The starting design is a 121-residue nanobody set against a largely helical face of an acyl carrier protein from Burkholderiales.

Target sequence: MNASPSQTASLQADTVSDWLVDYLARKLSIDPKKIDTEATFAEYGVDSMIAIVMSGDLSSWAACDLNPTALYEYPSISALSQHICELKGQGALAAGSMA

Starting nanobody: EVQLVESGGRLVRTGGSLRLSCAASGFTDSILAMGWFRQAPGKEREVVAAIRVSDGRAWHADFVKGRFTISRDNAKNTVYLQMNSLKPEDTAVYYCAAAVSDYEGPLSSYWGQGTQVTVSS

Folding the sequences together gives this model.
Amino acid sequence: MNASPSQTASLQADTVSDWLVDYLARKLSIDPKKIDTEATFAEYGVDSMIAIVMSGDLSSWAACDLNPTALYEYPSISALSQHICELKGQGALAAGSMA
Amino acid sequence: EVQLVESGGRLVRTGGSLRLSCAASGFTDSILAMGWFRQAPGKEREVVAAIRVSDGRAWHADFVKGRFTISRDNAKNTVYLQMNSLKPEDTAVYYCAAAVSDYEGPLSSYWGQGTQVTVSS
Repeated sequence: MNASPSQTASLQADTVSDWLVDYLARKLSIDPKKIDTEATFAEYGVDSMIAIVMSGDLSSWAACDLNPTALYEYPSISALSQHICELKGQGALAAGSMA
Repeated sequence: EVQLVESGGRLVRTGGSLRLSCAASGFTDSILAMGWFRQAPGKEREVVAAIRVSDGRAWHADFVKGRFTISRDNAKNTVYLQMNSLKPEDTAVYYCAAAVSDYEGPLSSYWGQGTQVTVSS
């Protein structure tokens, strides 16, 4: 079922994964070729403070509402990418806008 | 650069309460998150709680859930840690931390000097 507004909201897991790899490379100076998408963020030096910031940046880029704990709940690039893909592919963008 | 100054650590009895504060100064507009860590003798430093500046949402470690609450005074770039129902196991040096990035620069963490909390039987 394809609705016109939801087309711009969907994200593929590969696209999210690429964004996260680039983020680690740019923000934490990690060689993107050395990133194992199944490894935990902690293995790359993503401490709790950095994880909180990443959840916010990812939330803004993906246009979805992520808890500050998202990187703890989905602690690898692959797990988090799949979660974002599922959120964008299944849900309305306004799901978290209830006042 | 950012400077962080903790205060409020002291000796309290088991079951007591304590409020820590951490004031940030310097280039505080670059702060993206603030939080509290602790380190007990012979143990590794562990995260206690953090708050994301962009939306004010907070996270608390499971071992303090329901007992400790992080909060932030937006006007003062100050974070607090309200500590209730204190246990001897909470004895540690408590550190304030901030995640910082300028406009396009890399992320880095800044840390305070720590404030000692001691919980007696």

Residues are numbered sequentially along each chain, not by an antibody scheme. The nanobody gathers around the target helix running from Ser48 to Gly56, meeting it with Leu32 in CDR1, framework residues Phe37 and Val47, and parts of the other two loops. In CDR2, Arg52 hydrogen-bonds to target Ser55, while Arg57 and Trp59 reach the target stretch from Asp65 to Tyr72. In CDR3, Leu107 lies against target Tyr23, Lys27, Ile50 and Val53.

All structures and binding effects here are computed, and none has been tested by experiment. Each mutant is compared with the working design, meaning the best one so far.

## Ala50 to isoleucine

Is A50I predicted to help, hurt or be neutral? Neutral. In CDR2, the binder's Ala50 rests against target Ile52. Isoleucine keeps that contact and also reaches target Ser48, but the extra nonpolar bulk brings no clear benefit, so alanine stays.

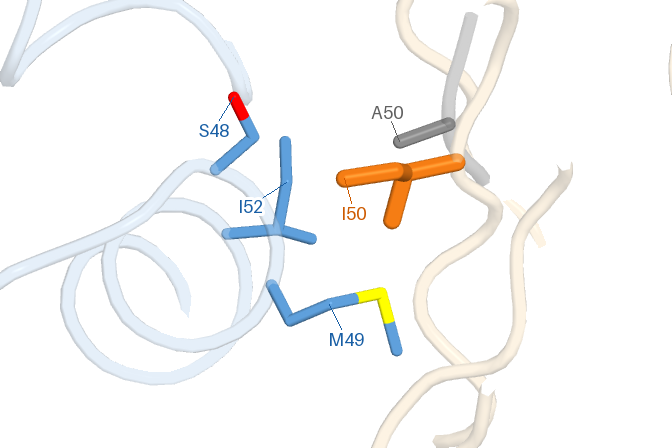
A50I beside target Ser48, Met49 and Ile52, with the old side chain in gray, the new one in orange and target residues in blue. These views use one predicted model apiece and draw its polar contacts as dashes; the text counts only contacts that most of the models share.

## Ser109 to histidine

Does S109H reduce predicted binding to the target? No, binding holds. Either side chain at this CDR3 position hydrogen-bonds to target Asp47, and the histidine ring also meets target Ile50. Elsewhere, binder Trp59 gains target Ile52, while binder Phe37 and Leu107 lose target Ser48 and Tyr23, respectively. These changes may cancel out, and serine is kept.

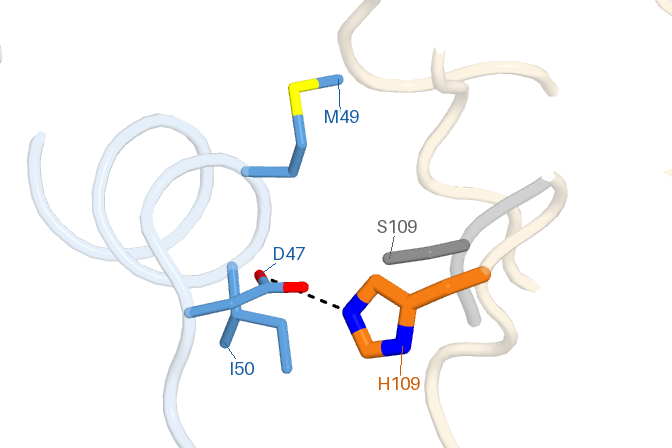
S109H with target Asp47, Met49 and Ile50.

## Leu32 to lysine

Does the L32K mutant hold on to the target more tightly? Seemingly not; its modeled grip stays similar. Leu32 in CDR1 leans on target Val53, whereas lysine finds no lasting partner. That hydrophobic contact appears dispensable, though the working design keeps its leucine.

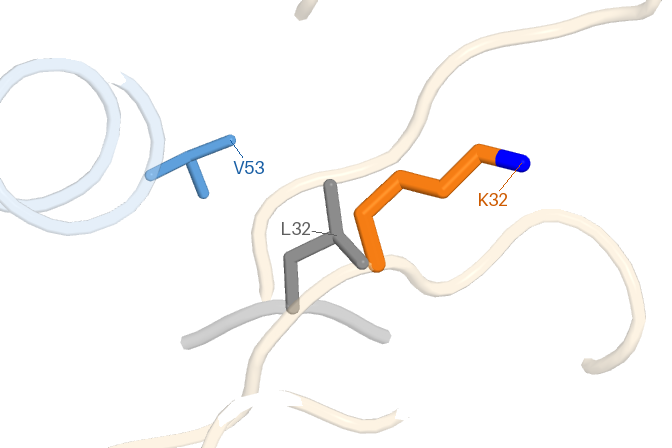
L32K near target Val53.

## Trp59 to isoleucine

Does W59I help, hurt or make no difference in the prediction? It helps, and Ile59 joins the working design. The CDR2 tryptophan lies against target Thr69 and Tyr72, while isoleucine settles against target Pro68. A compact, branched side chain may fit this target loop better than a broad, rigid ring system.

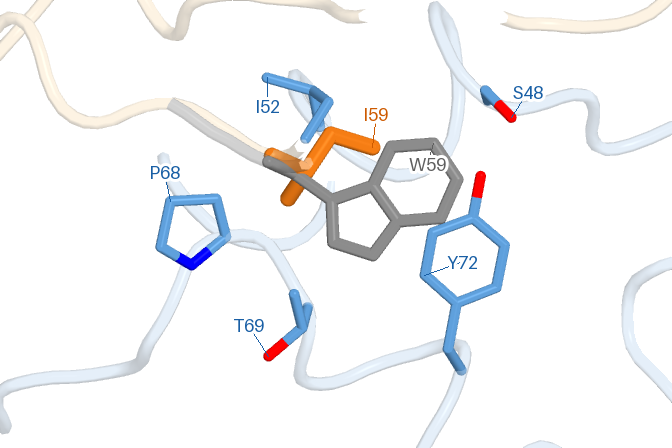
W59I among target Ile52, Pro68, Thr69 and Tyr72.

## Ala99 to tyrosine

Is A99Y expected to reduce binding? No, it stays about level. Ala99 in CDR3 touches target Met49. Tyrosine keeps that contact, extends to target Ile50 and hydrogen-bonds to target Asp47, but binder Ala97 loses its own contact with Met49. The cost of accommodating the ring may offset what it adds, and the replacement is dropped.

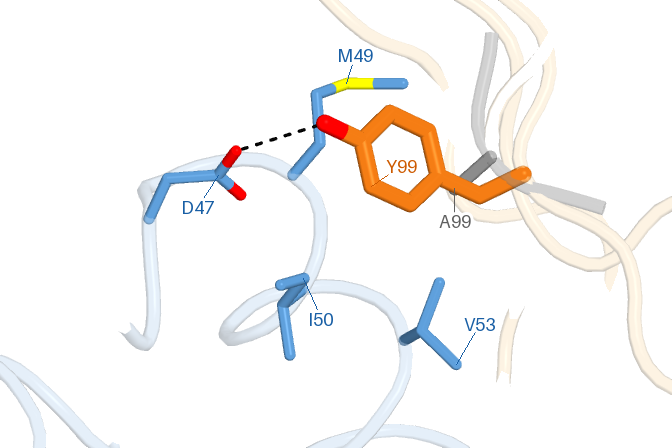
A99Y with target Asp47, Met49, Ile50 and Val53.

## Leu107 to aspartate

Does the L107D mutant grip the target more tightly? Seemingly not; its predicted hold loosens. Leu107 in CDR3 nestles against target Lys27, Ile50 and Val53, and its backbone hydrogen-bonds to that of Lys27. Aspartate loses the bond and only grazes the area. Even with a lysine nearby, a short, charged side chain seems a poor match for this greasy patch. Leucine stays.

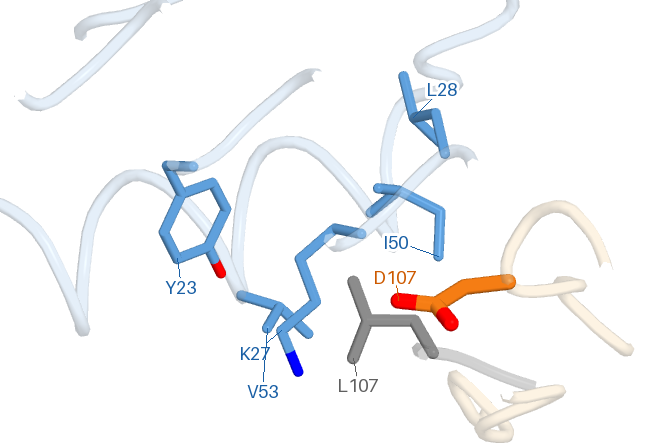
L107D among target Lys27, Leu28, Ile50 and Val53.

## Ile59 to arginine

How does I59R rate in the model: helpful, harmful or neutral? Harmful, so Ile59 remains. Arginine preserves the contact with target Pro68 and adds target Thr69, so the contacts alone do not explain the decline. One possibility is that its charge gives up surrounding water without gaining a salt bridge.

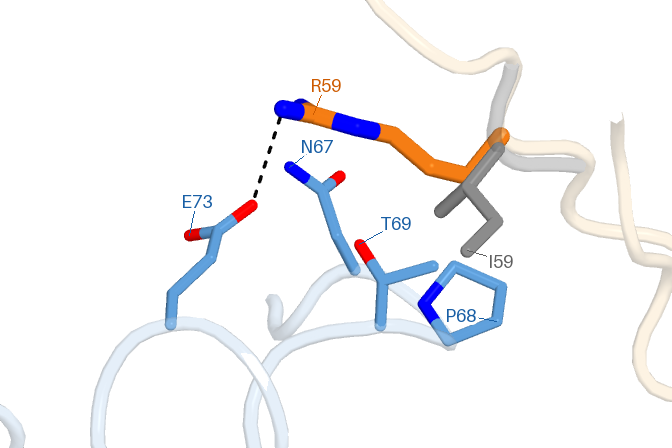
I59R near target Asn67, Pro68, Thr69 and Glu73, with the old binder laid onto the new pose.

## Ala50 to tyrosine

Does A50Y weaken computed binding? No, it is much the same. The binder's Ala50 now only brushes target Ile52, whereas tyrosine presses against target Ile52 and Pro68, and the nanobody shifts. Among other changes, binder Trp111 gains a hydrogen bond to target Asp47 and binder Leu32 leaves target Val53. The result looks like an even trade, and alanine is retained.

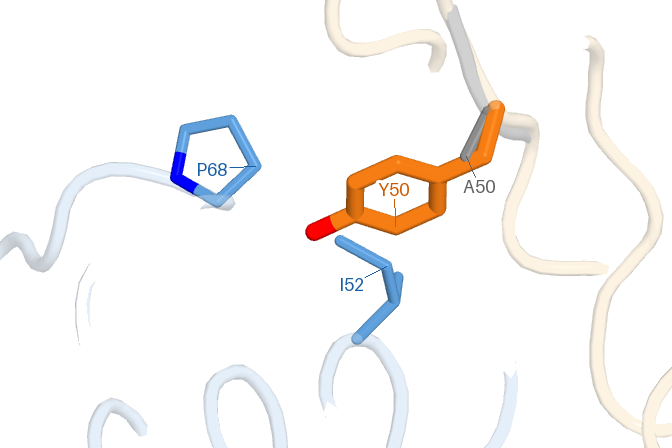
A50Y with target Ile52 and Pro68, the old binder overlaid on the new pose.

## Ala99 to leucine

Does the A99L mutant hold the target more firmly? Seemingly yes, according to the model, and Leu99 is carried forward. Where alanine reaches only target Met49, leucine spans Met49, Ile50 and Val53. Binder Ala33 and Ala50 also come against Met49, although binder Leu107 gives up target Val53 and binder Arg52 gives up target Gly56. Since tyrosine brings no gain here, a nonpolar shape that fits the helix probably matters more than size.

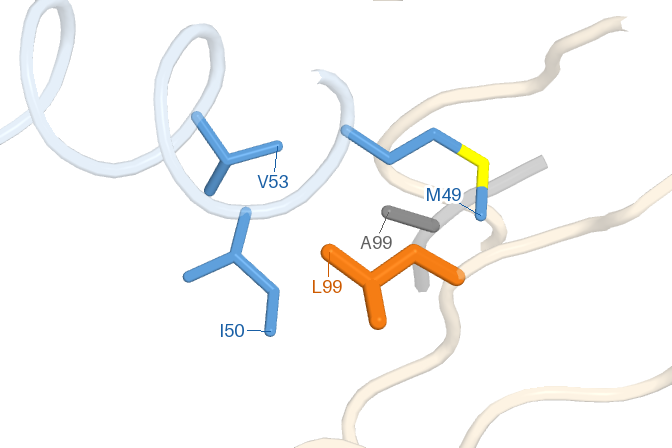
A99L beside target Met49, Ile50 and Val53.

## Arg57 to glycine

Is R57G predicted to be a help, a hindrance or neither? Neither. Arg57 in CDR2 forms a salt bridge with target Asp65 and rests on target Pro68. Glycine loses the bridge and makes only glancing contact. The charge pair may be worth little, as is common where water competes for both partners. With no gain, the working design keeps arginine.

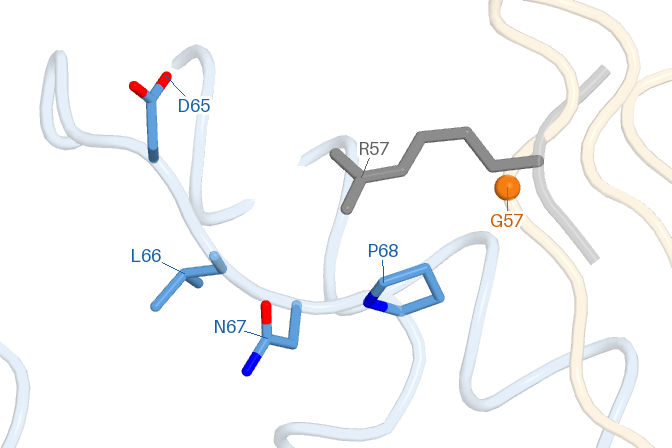
R57G along the target loop of Asp65, Leu66, Asn67 and Pro68.

## Leu107 to glutamate

Does L107E reduce binding to the target? Yes, it is predicted to, and leucine stays. Glutamate is longer than aspartate, yet it too loses the backbone hydrogen bond to target Lys27, and it merely skims target Lys27 and Ile50. Binder Ser101 also loses a hydrogen bond to Lys27. Together, the acidic mutants suggest that leucine's nonpolar fit helps hold the CDR3 backbone against the target.

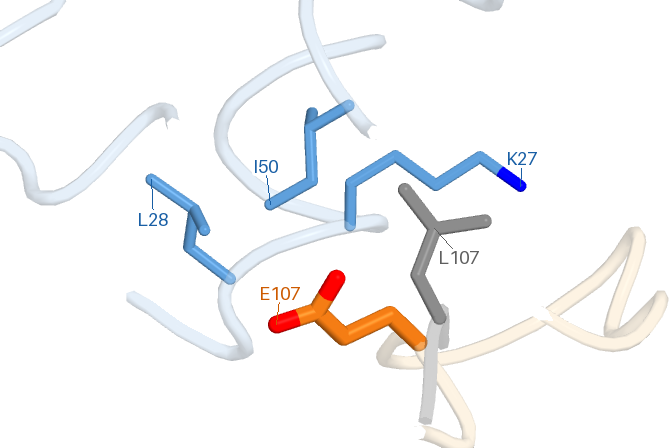
L107E with target Lys27, Leu28 and Ile50.

## Arg57 to asparagine

Does the R57N mutant cling more tightly? Seemingly not; its computed grip is about the same. Asparagine keeps the contact with target Pro68 but gives up the salt bridge to target Asp65. As with glycine, the bridge appears optional, and the working design is unchanged.

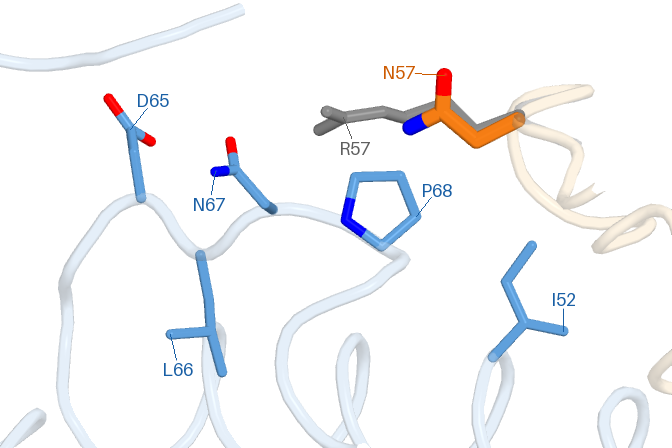
R57N near target Ile52, Asp65, Asn67 and Pro68.

## Arg52 to lysine

Does R52K help, hurt or leave predicted binding alone? It hurts badly, so arginine stays. The binder's Arg52 lies along target Ile52 and hydrogen-bonds to that residue's backbone and to target Ser55. Lysine trades all this for a salt bridge with target Asp57. The nanobody shifts, and its Leu32 and Ala33 part from target Val53 and Met49. Because the charge is unchanged, arginine's flat tip, able to donate several hydrogen bonds, is probably what counts.

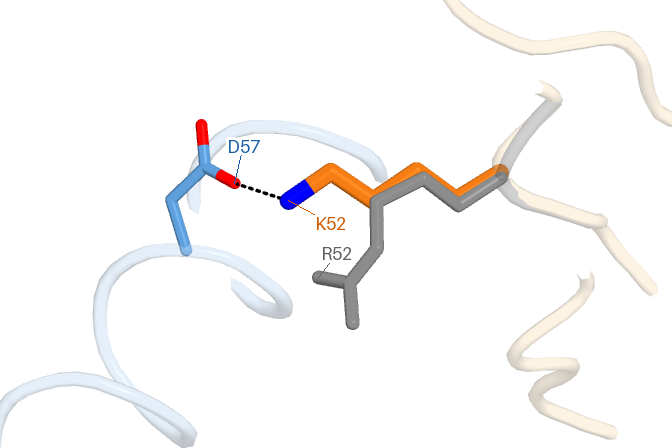
R52K and target Asp57, with the old binder laid onto the new pose.

## Ala33 to isoleucine

Is A33I expected to reduce binding? Yes, sharply. Ala33 in CDR1 sits against target Met49. With isoleucine there, the nanobody cannot be placed reliably on the target, so no new contacts can be described. A branched side chain may simply crowd a space suited to a methyl group. Alanine is kept.

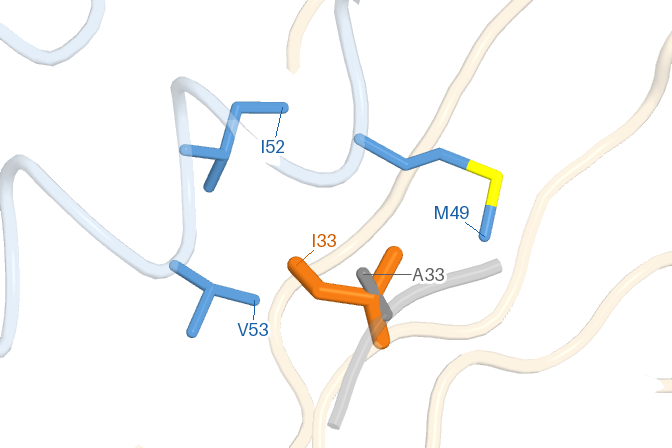
A33I with target Met49, Ile52 and Val53.

## Leu32 to aspartate

Does the L32D mutant hold on more tightly? Seemingly not; its modeled grip loosens, and leucine remains. Aspartate still touches target Val53, but binder Arg52 loses its hydrogen bond to the backbone of target Ile52, and binder Ala97 leaves target Met49. New contacts elsewhere do not make up the difference. Since lysine is tolerated without touching Val53, the cost may come from holding a carboxylate against that nonpolar residue, or from disturbing the neighbors.

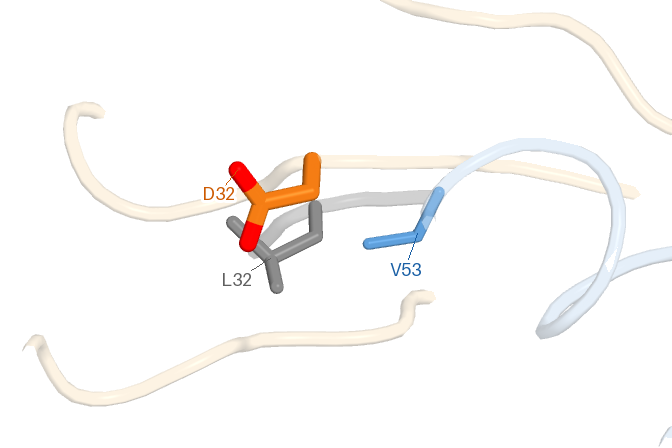
L32D beside target Val53.

## Arg52 to tyrosine

What is the prediction for R52Y: better, worse or level? Worse, so arginine is retained. Tyrosine lies against target Gly56 and hydrogen-bonds to target Asp57 and the backbone of target Val53, but the bonds to target Ile52 and Ser55 disappear. As with lysine, the pose shifts and binder Leu32 and Ala33 lose their contacts. This suggests that arginine helps set where the nanobody sits along the helix.

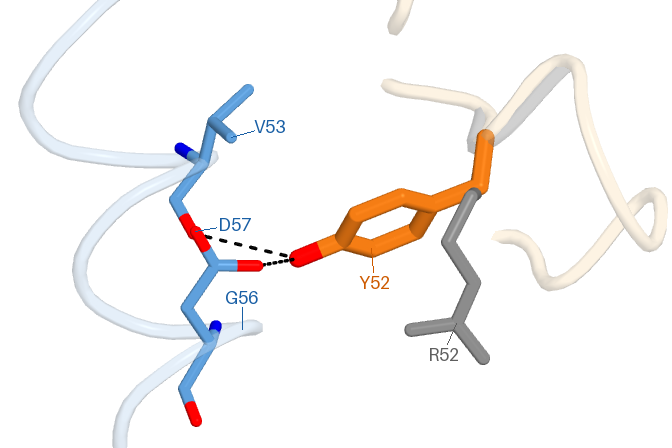
R52Y with target Val53, Gly56 and Asp57, the old binder overlaid on the new pose.

## Pro106 to isoleucine

Does P106I reduce predicted binding? No, it increases it, and Ile106 enters the working design. Both residues at this CDR3 position only brush target Arg26, Lys27 and Ser29, so direct contact does not explain the gain. Next door, binder Leu107 picks up target Leu28, while binder Ser101 loses its hydrogen bond to target Lys27. Removing proline's backbone constraint may let the loop seat Leu107 better.

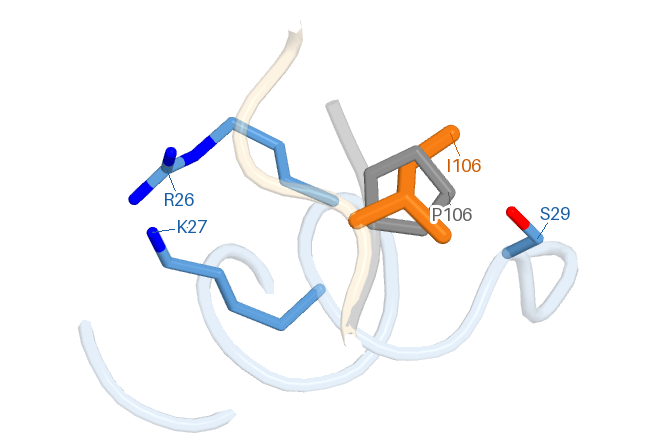
P106I near target Arg26, Lys27 and Ser29.

## What this target wants

The best design overall carries W59I/A99L/P106I. It is predicted to bind far better than the starting nanobody, and its interface is modeled with confidence.

Final nanobody: EVQLVESGGRLVRTGGSLRLSCAASGFTDSILAMGWFRQAPGKEREVVAAIRVSDGRAIHADFVKGRFTISRDNAKNTVYLQMNSLKPEDTAVYYCAALVSDYEGILSSYWGQGTQVTVSS

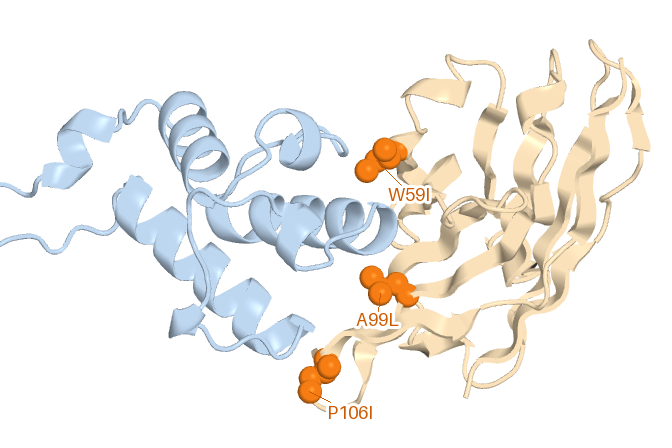
The final complex, with the target in pale blue, the binder in pale orange and the side chains that differ from the start as orange spheres.

The predictions favor a binder that covers the target's nonpolar surfaces with medium-sized aliphatic side chains. Binder Leu99 spans target Met49, Ile50 and Val53, and in the final complex binder Ile59 meets target Ile52, Pro68, Thr69 and Tyr72. Binder Leu107 fits against target Lys27, Leu28 and Ile50 while making a backbone hydrogen bond, with isoleucine preferred to proline just before it. The key polar residue appears to be binder Arg52, bonded to target Ser55 and the backbone of target Ile52. Binder position 33, against target Met49, is best left small.

The predictions argue against acidic residues at binder position 107, aspartate at 32, arginine at 59, isoleucine at 33, and lysine or tyrosine at 52. They are largely indifferent to the replacements tried at binder positions 50, 57 and 109, even when those add contacts or remove a salt bridge. Above all, they favor a close hydrophobic fit around the target helix that leaves the hydrogen bonds of binder Arg52 intact.